Editing a nanobody against a YcxB family protein

Target, a YcxB family protein from Bacillaceae: MKGVHIILHQHPYYSVRREIDHFNFEQKKIEQEHWVTLYEDRLVTEEKEYAIEQVFDLSYKMLSARYGFFYLHTTKGVTTLHIKKSPEEFIQKFRTVEKK

Starting nanobody, numbered sequentially along the chain: EVQLVESGGGLVQPGGSLRLSCAASGFTGSIIVTGWFRQAPGQEREFVALINFELGEIDYEDSAKGRFTISRDNAKNTVYLQMNSLKPEDTGVYFCAAVADRPSGSGTDEYWGQGTQVTVSS

This is the structural model for those sequences.
């Protein structure tokens, strides 16, 4: 089968990158938005790609209405993504492709 | 051993102020976020305020905005909740919670303190 490029669902997550201000040697924090993306055969983050069978479970905890963590339980361990809204739709879609 | 120790609770009149402290110790991983939750009798724990150490973002539940201020002392791994204009509805046990990375990089753990009582009554 040719490569699968159809995005089934995406969810935004966030990280912080530190940069040095060029004259003051002060650190500046820059928030970056990223997407965890579900395809038919894989789940892709900014740093890693997982085959669906490498992902045992997805769970999350919202600490507030606008702050939480999305947990990817994989063969390589648990990856934690900082999120600002509930990933329930992503998880429900994952359940359909996890199939079995 | 990881510990979160709350202090600063007490009895206060409506309109009064209290400052809660949460001292964190024993963490081997980086603390990502620290926050305050409260539990009134017969109810579930509810979010009050949090501060994200990496992003510097602060979030409050709606009734706390303008009255409560969360802050941290980077040197002491201590987070504070300044509570002003207290109302009887603020009465409850206030819990400090933290989420930290595991040193192995294999995820995060949640930690909770034992709580400190805040009572707002005439």
């Amino acid at each position: 089968m040719k490569g699968v490029h159809i995005i089934l669902h995406q969810h935004p997550y966030y990280s912080v990158r530190r940069e040095i201000d060029h004259f003051n040697f002060e650190q500046k924090k820059i928030e970056q938005e990223h997407w965890v993306t579900l395809y038919e055969d894989r789940l892709v983050t900014e740093e890693k790609e997982y085959a669906i069978e490498q992902v045992f479970d997805l769970s999350y905890k919202m600490l507030s209405a606008r702050y939480g963590f999305f947990y990817l339980h994989t063969t390589k361990g648990v990856t934690t993504l900082h999120i600002k809204k509930s990933p329930e739709e992503f998880i429900q879609k994952f359940r359909t492709v996890e199939k079995k | 051993e990881v510990q979160l120790v709350e202090s600063g609770g007490g009895l206060v009149q409506p309109g009064g102020s209290l400052r809660l402290s949460c001292a964190a110790s024993g963490f081997t991983g980086s603390i990502i976020v620290t926050g305050w939750f409260r539990q009134a009798p017969g109810q579930e724990r509810e979010f009050v305020a949090l501060i994200n150490f990496e992003l510097g973002e602060i979030d409050y539940e709606d009734s706390a905005k303008g009255r409560f201020t969360i802050s941290r002392d980077n040197a002491k791994n201590t987070v504070y909740l300044q509570m002003n204009s207290l109302k009887p509805e603020d009465t409850g046990v206030y819990f400090c919670a933290a989420v930290a990375d595991r040193p192995s990089g294999s995820g995060t753990d949640e930690y909770w303190g034992q709580g400190t009582q805040v009572t707002v009554s005439s």

All structures and binding outcomes here are computed predictions, and none has been tested by experiment.

Trial 1. Is editing the binder's Val33 to Ile and Ser106 to Thr favourable or unfavourable for binding? Result: Neither; the pair is predicted to be neutral, and the starting design remains the incumbent. In CDR1, Val33 rests against the target's Phe69, and the longer Ile also reaches the target's Leu63. In CDR3, Ser and Thr alike only graze the target's Val78. Elsewhere, the target's Tyr67 gains contact with the binder's Asp59 but loses its hydrogen bond to the binder's Asn52, so gains and losses may cancel.

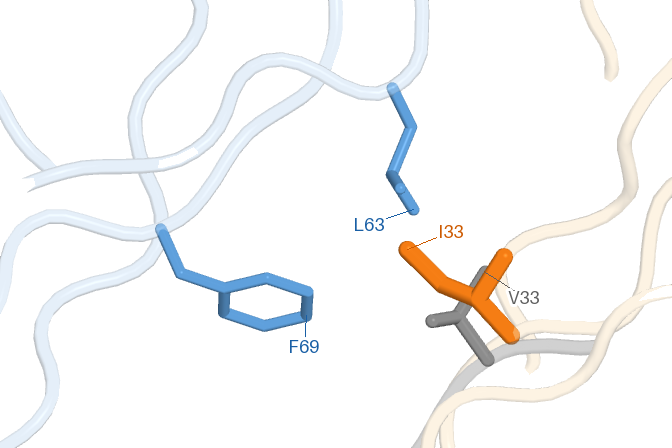
Val33 to Ile beside the target's Leu63 and Phe69, with the old side chain gray, the new one orange and target residues blue. Each close-up shows one of several predicted models, with close polar atoms joined by dashes; a bond that most other predictions lack is treated as absent in the text.

Trial 2. Could you say whether editing the binder's Glu54 to Arg favours binding? Result: No, it is predicted to be unfavourable, and the incumbent stays. Glu54, in CDR2, lies against the target's Val16, whereas the Arg variant cannot be placed reliably. A longer side chain of opposite charge may be unwelcome near the target's Lys29, though there are no dependable new contacts to confirm this.

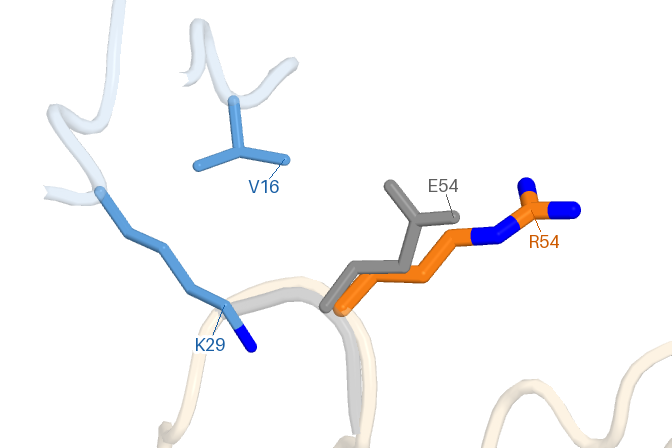
Glu54 to Arg, with the target's Val16 and Lys29.

Trial 3. What is the binding outcome of editing the binder's Ser104 to Thr and Glu110 to Asp? Result: A large predicted improvement, and both CDR3 edits enter the incumbent. Neither Ser nor Thr at 104 keeps a steady contact with the target. Asp110, like Glu before it, lies against the target's Lys61 and forms a salt bridge with it. These contacts do not explain the gain. A shorter acid or a branched Thr might settle the loop, but neither edit can be credited alone.

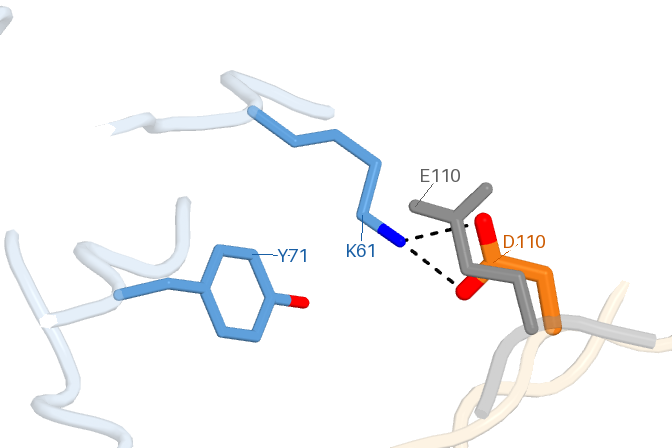
Glu110 to Asp, with the target's Lys61 and Tyr71.

Trial 4. Is the effect on affinity of editing the binder's Leu55 to Lys and Asp59 to Gln enhancing, neutral or detrimental? Result: Strongly detrimental in the prediction, so neither CDR2 edit is kept. Leu55 nestles against the target's Val16, Lys29 and Glu31. Asp59 hydrogen-bonds to the target's Ser64 and forms a salt bridge with its Arg66. The variant has no trustworthy modelled position. Lys puts a charge where a hydrophobic side chain fitted, and Gln removes the charge the salt bridge needs, so either could be responsible.

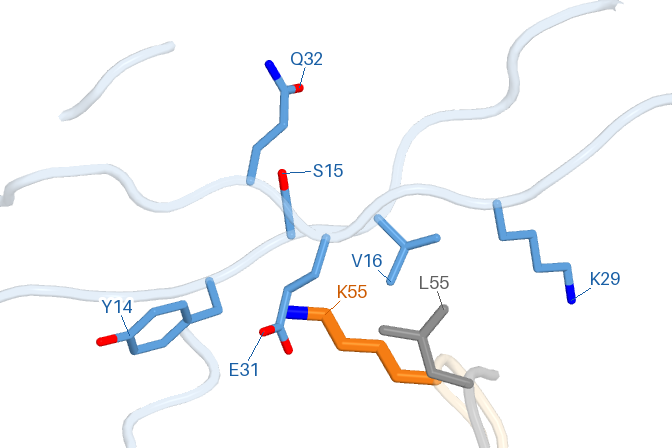
Leu55 to Lys, overlaid on the earlier design's pose, with target residues including Val16, Lys29 and Glu31.

Trial 5. Is editing the binder's Asn52 to Tyr favourable or unfavourable for binding? Result: Predicted to be very unfavourable, and Asn stays. In CDR2, Asn52 both touches the target's Tyr67 and hydrogen-bonds to it. Tyr keeps the contact and reaches the target's His82, but loses the bond. The target's Tyr67 also changes partners, leaving the binder's Val33 and Leu50 for its Glu57 and Asp59. Although Glu57 supplies a new hydrogen bond, the bulky ring seems to disturb more useful hydrophobic packing.

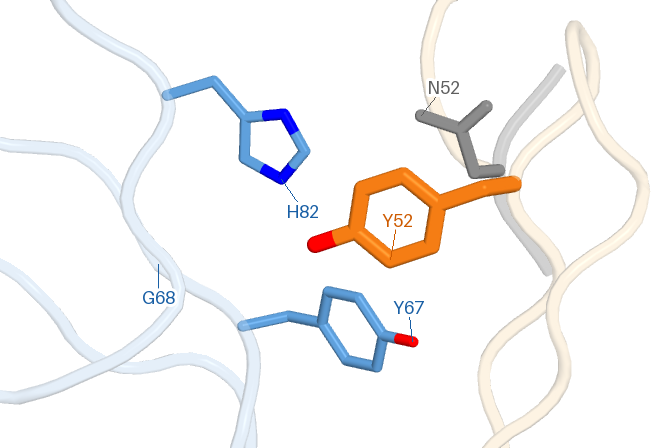
Asn52 to Tyr, with the target's Tyr67, Gly68 and His82.

Trial 6. Could you say whether editing the binder's Glu54 to Tyr and Ser106 to Leu favours binding? Result: No, the pair is predicted to be highly unfavourable and is dropped. In the incumbent, Glu54 meets the target's Val16, and Ser106 now hydrogen-bonds to the backbone of the target's Val78. How the variant sits is uncertain. Leu has no hydroxyl for that bond, and Tyr replaces an acid with a large ring; the cost could lie at either site.

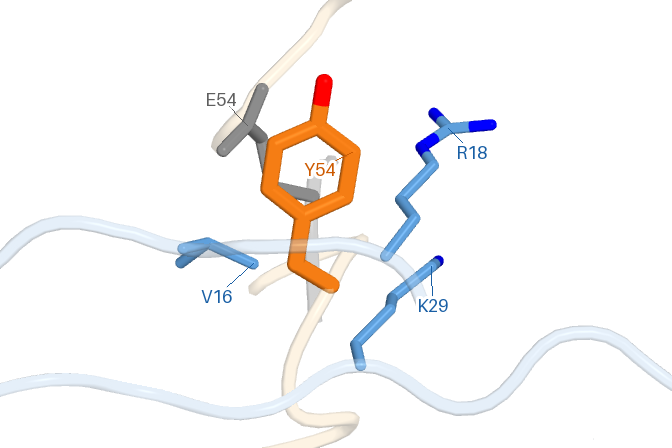
Glu54 to Tyr, with the target's Val16, Arg18 and Lys29.

Trial 7. What happens to binding on editing the binder's Ser106 to Asp and Asp110 to Glu? Result: A large predicted reduction, and the incumbent stands. Asp106 only brushes the target's Val78, giving up the hydrogen bond Ser made to its backbone. Glu110 keeps both the packing and the salt bridge with the target's Lys61. The missing bond is a plausible cause, but this variant also undoes part of trial 3, so the longer acid may contribute.

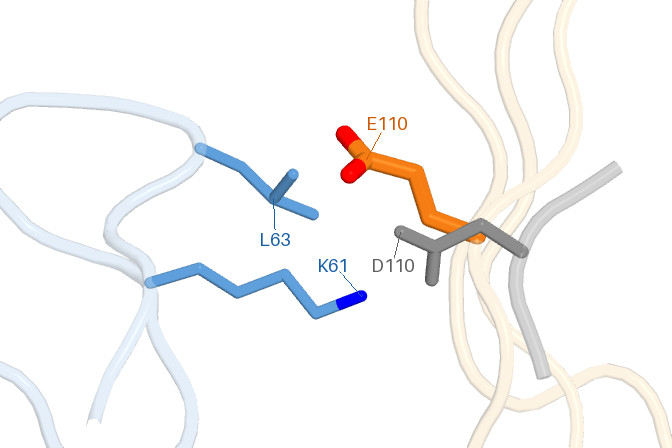
Asp110 to Glu, with the target's Lys61 and Leu63.

Trial 8. How would you classify the effect on affinity of editing the binder's Thr108 to Ile? Result: Strongly detrimental, as modelled, so Thr is retained. This CDR3 residue hydrogen-bonds to the target's Tyr71 and leans on its Thr80. The Ile variant yields no reliable arrangement of the complex. Ile is branched like Thr but is larger and lacks the hydroxyl, which suggests that this spot needs a small hydrogen-bonding side chain.

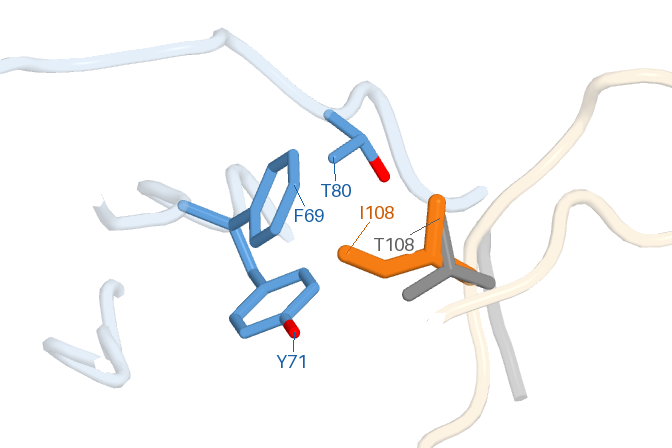
Thr108 to Ile, with the target's Phe69, Tyr71 and Thr80.

Trial 9. Is editing the binder's Ile32 to Ala favourable or unfavourable for binding? Result: Very unfavourable by prediction, and Ile stays. Ile32, in CDR1, presses against the target's Phe69, which Ala can scarcely reach. The binder's Tyr60 also loses a backbone hydrogen bond to the target's Arg66, while the binder's Glu57 gains a bond to the target's Tyr67. The likeliest cost is the loss of hydrophobic cover over the aromatic ring of Phe69.

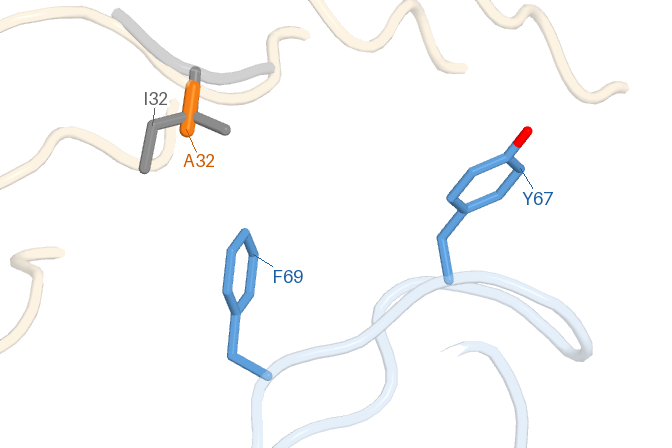
Ile32 to Ala, with the target's Tyr67 and Phe69.

Trial 10. Would you call editing the binder's Glu57 to Asp favourable for binding? Result: No, it is predicted to be unfavourable, and Glu is kept. From CDR2, Glu57 forms a salt bridge with the target's Lys84 while lying near the like charge of the target's Glu31. Asp loses the bridge but remains near Glu31. Shortening the acid by one carbon apparently gives up the attraction without escaping the repulsion.

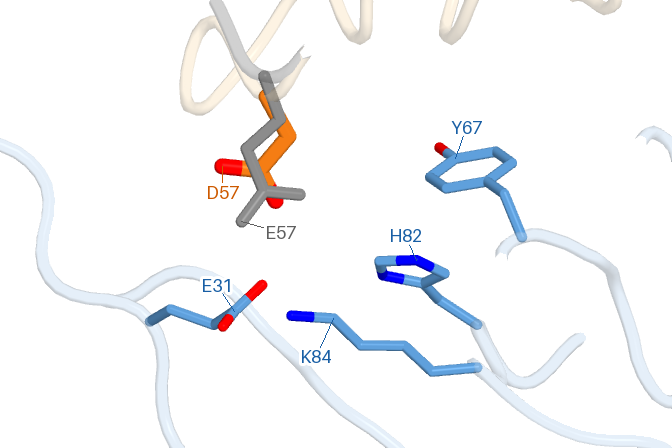
Glu57 to Asp, with the target's Glu31, Tyr67, His82 and Lys84.

Trial 11. What is the binding outcome of editing the binder's Ile32 to Arg and Leu50 to Phe? Result: A large computed reduction, so neither edit is carried forward. Ile32 covers the target's Phe69, and Leu50, in CDR2, fits against the target's Leu63 and Tyr67. The variant cannot be positioned with confidence. This largely hydrophobic patch may reject the charge of Arg, the bulk of Phe or both.

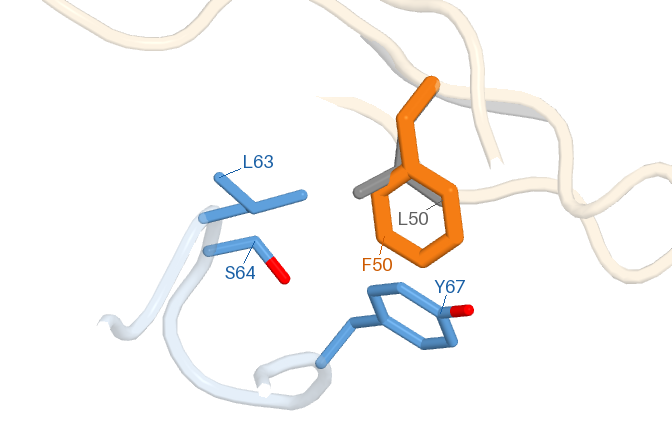
Leu50 to Phe, with the target's Leu63, Ser64 and Tyr67.

Trial 12. Is editing the binder's Asn52 to Asp and Asp110 to Leu enhancing, neutral or detrimental for affinity? Result: Predicted to be enhancing, and both edits join the incumbent. Asp52 preserves the packing and hydrogen bond that Asn made with the target's Tyr67. Leu110 gives up the salt bridge to the target's Lys61 and only skims that residue and the target's Leu63. The contacts alone do not account for the gain. A charged Asp52 might accept a stronger hydrogen bond, but this trial cannot separate the edits.

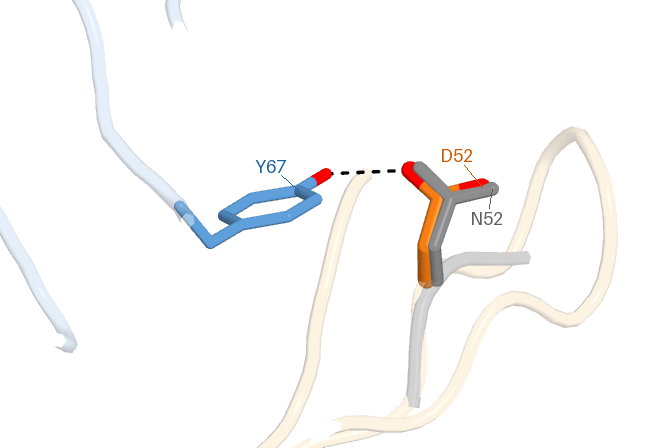
Asn52 to Asp, with the target's Tyr67.

Trial 13. Is editing the binder's Leu50 to Ile favourable or unfavourable for binding? Result: Highly unfavourable in the prediction, and Leu remains. Leu50 contacts the target's Leu63 and Tyr67, while the Ile variant has no dependable placement. The two side chains match in size and are both hydrophobic, but Ile branches closer to the backbone. Shape therefore seems to matter here as well as oiliness.

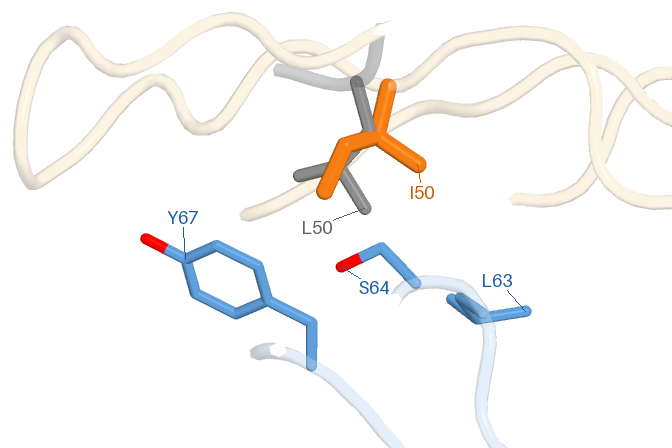
Leu50 to Ile, with the target's Leu63, Ser64 and Tyr67.

Trial 14. Could you say whether editing the binder's Asp52 to His and Leu110 to Asp favours binding? Result: No, the pair is predicted to be very unfavourable, and the incumbent holds. Asp110 restores the salt bridge with the target's Lys61. His52 still touches the target's Tyr67 but makes no hydrogen bond to it, and the binder's framework residue Phe37 parts from the target's Leu63. As in trial 5, a ring at 52 goes with a lost bond, making His the likelier cause.

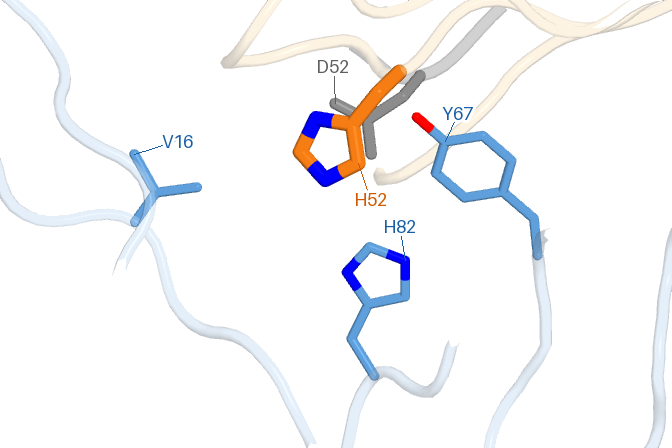
Asp52 to His, with the target's Val16, Tyr67 and His82.

Trial 15. What happens to binding on editing the binder's Asp52 to Phe and Glu54 to Val? Result: A large predicted reduction, and both acids stay. In the incumbent, Asp52 hydrogen-bonds to the target's Tyr67. Glu54 touches the target's Val16 and holds its Lys29 through a salt bridge and a backbone hydrogen bond. The variant's position is unresolved, but neither nonpolar side chain could supply the polar interactions of the acid it replaces, so both edits may contribute.

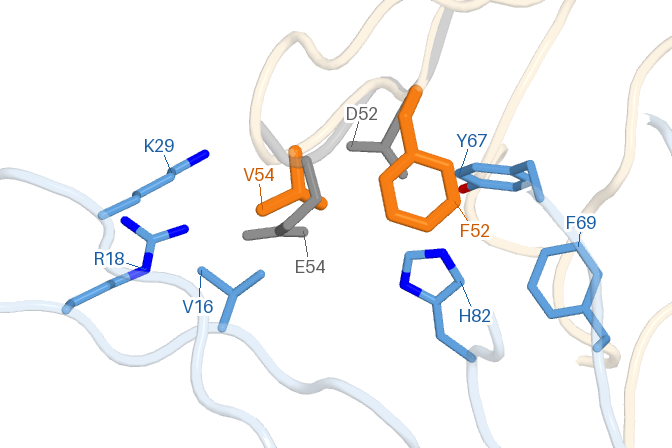
Asp52 to Phe and Glu54 to Val, overlaid on the earlier design's pose, with target residues including Val16, Lys29 and Tyr67.

Trial 16. How would you classify the effect on affinity of editing the binder's Ile32 to Leu? Result: Strongly detrimental, as computed, so Ile is retained. Leu still lies against the target's Phe69, and the losses appear elsewhere. The binder's Leu50 leaves the target's Leu63, and the binder's Glu54 loses its salt bridge to the target's Lys29. The shape of Ile may help seat the wider interface, which would also fit the outcome with Ala.

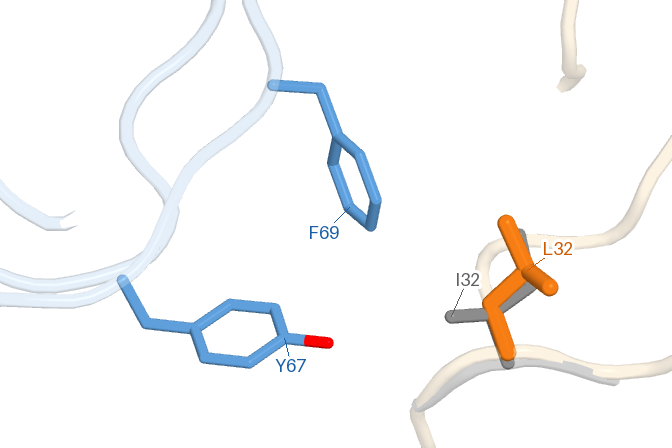
Ile32 to Leu, with the target's Tyr67 and Phe69.

Trial 17. Is editing the binder's Leu110 to Asp favourable or unfavourable for binding? Result: Predicted to be favourable, and the variant becomes the incumbent. Where Leu made only glancing contact, Asp sits against the target's Lys61 and forms a salt bridge. That pairing probably outweighs the packing lost between the binder's Asp59 and the target's Arg66. This design differs from the incumbent of trial 3 only by Asn52 to Asp, so that edit can now be credited with the gain in trial 12.

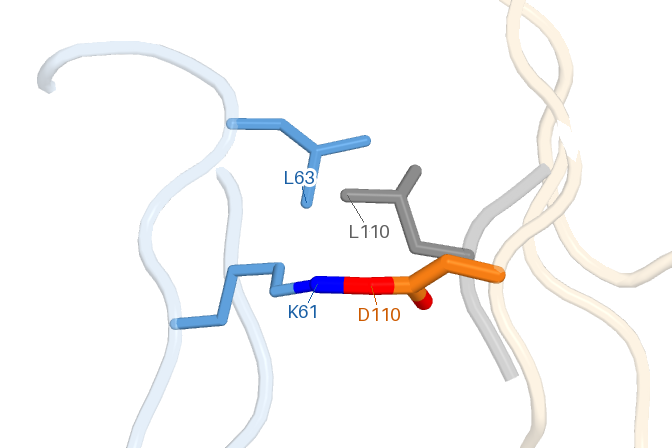
Leu110 to Asp, with the target's Lys61 and Leu63.

Trial 18. Would you call editing the binder's Glu57 to Asp and Thr108 to Val favourable for binding? Result: No, the pair is predicted to be highly unfavourable, and neither edit is kept. Asp57 again loses the salt bridge to the target's Lys84 while staying near its Glu31. Val108 still touches the target's Tyr71 but cannot hydrogen-bond to it, and the binder's Phe37 loses contact with the target's Leu63. Since Val is close to Thr in shape, this fits a role for the hydroxyl, though Asp57 was already harmful alone.

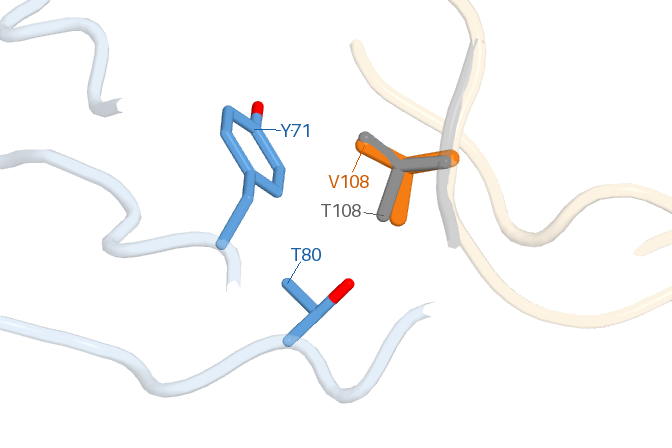
Thr108 to Val, with the target's Tyr71 and Thr80.

The best design overall comes from trial 17. It carries Asn52 to Asp, Ser104 to Thr and Glu110 to Asp, has a confidently modelled interface, and is predicted to bind far better than the start.

Final nanobody: EVQLVESGGGLVQPGGSLRLSCAASGFTGSIIVTGWFRQAPGQEREFVALIDFELGEIDYEDSAKGRFTISRDNAKNTVYLQMNSLKPEDTGVYFCAAVADRPTGSGTDDYWGQGTQVTVSS

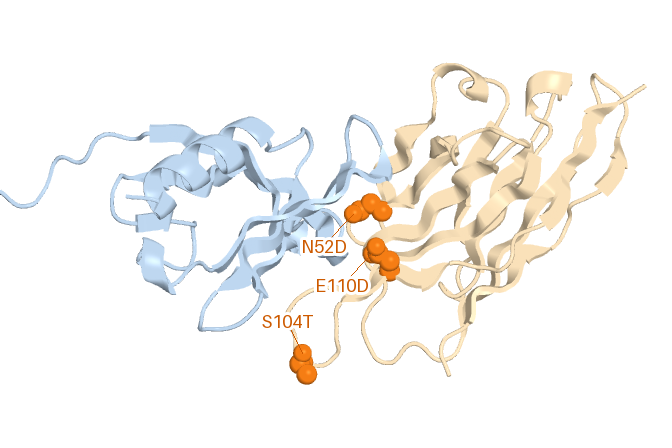
The whole final complex, with the target pale blue, the binder pale orange and side chains that differ from the start as orange spheres.

The predictions favour a binder that covers the target's Leu63, Tyr67 and Phe69 with closely fitting hydrophobic side chains, here Ile32, Val33, Phe37, Leu50 and Val99. Binder position 33 appears to tolerate Ile, but even exchanging Ile and Leu is costly at 32 and 50.

Around that patch, they favour small hydrogen-bonding residues on the binder: Asp52 for the target's Tyr67, Thr108 for its Tyr71 and Ser106 for the backbone of its Val78. They also favour acids facing the target's basic residues: the binder's Glu54 near Lys29, Glu57 with Lys84, Asp59 with Arg66 and Asp110 with Lys61. Support for the binder's Leu55, Asp59, Thr104 and Ser106, and for Asp over Glu at 110, is less direct because it comes from paired edits.

The binder edits to avoid, on these predictions, are rings at 52, loss of the acid at 54, a shorter acid at 57, loss of the hydroxyl at 106 or 108, and a nonpolar side chain in place of Asp110.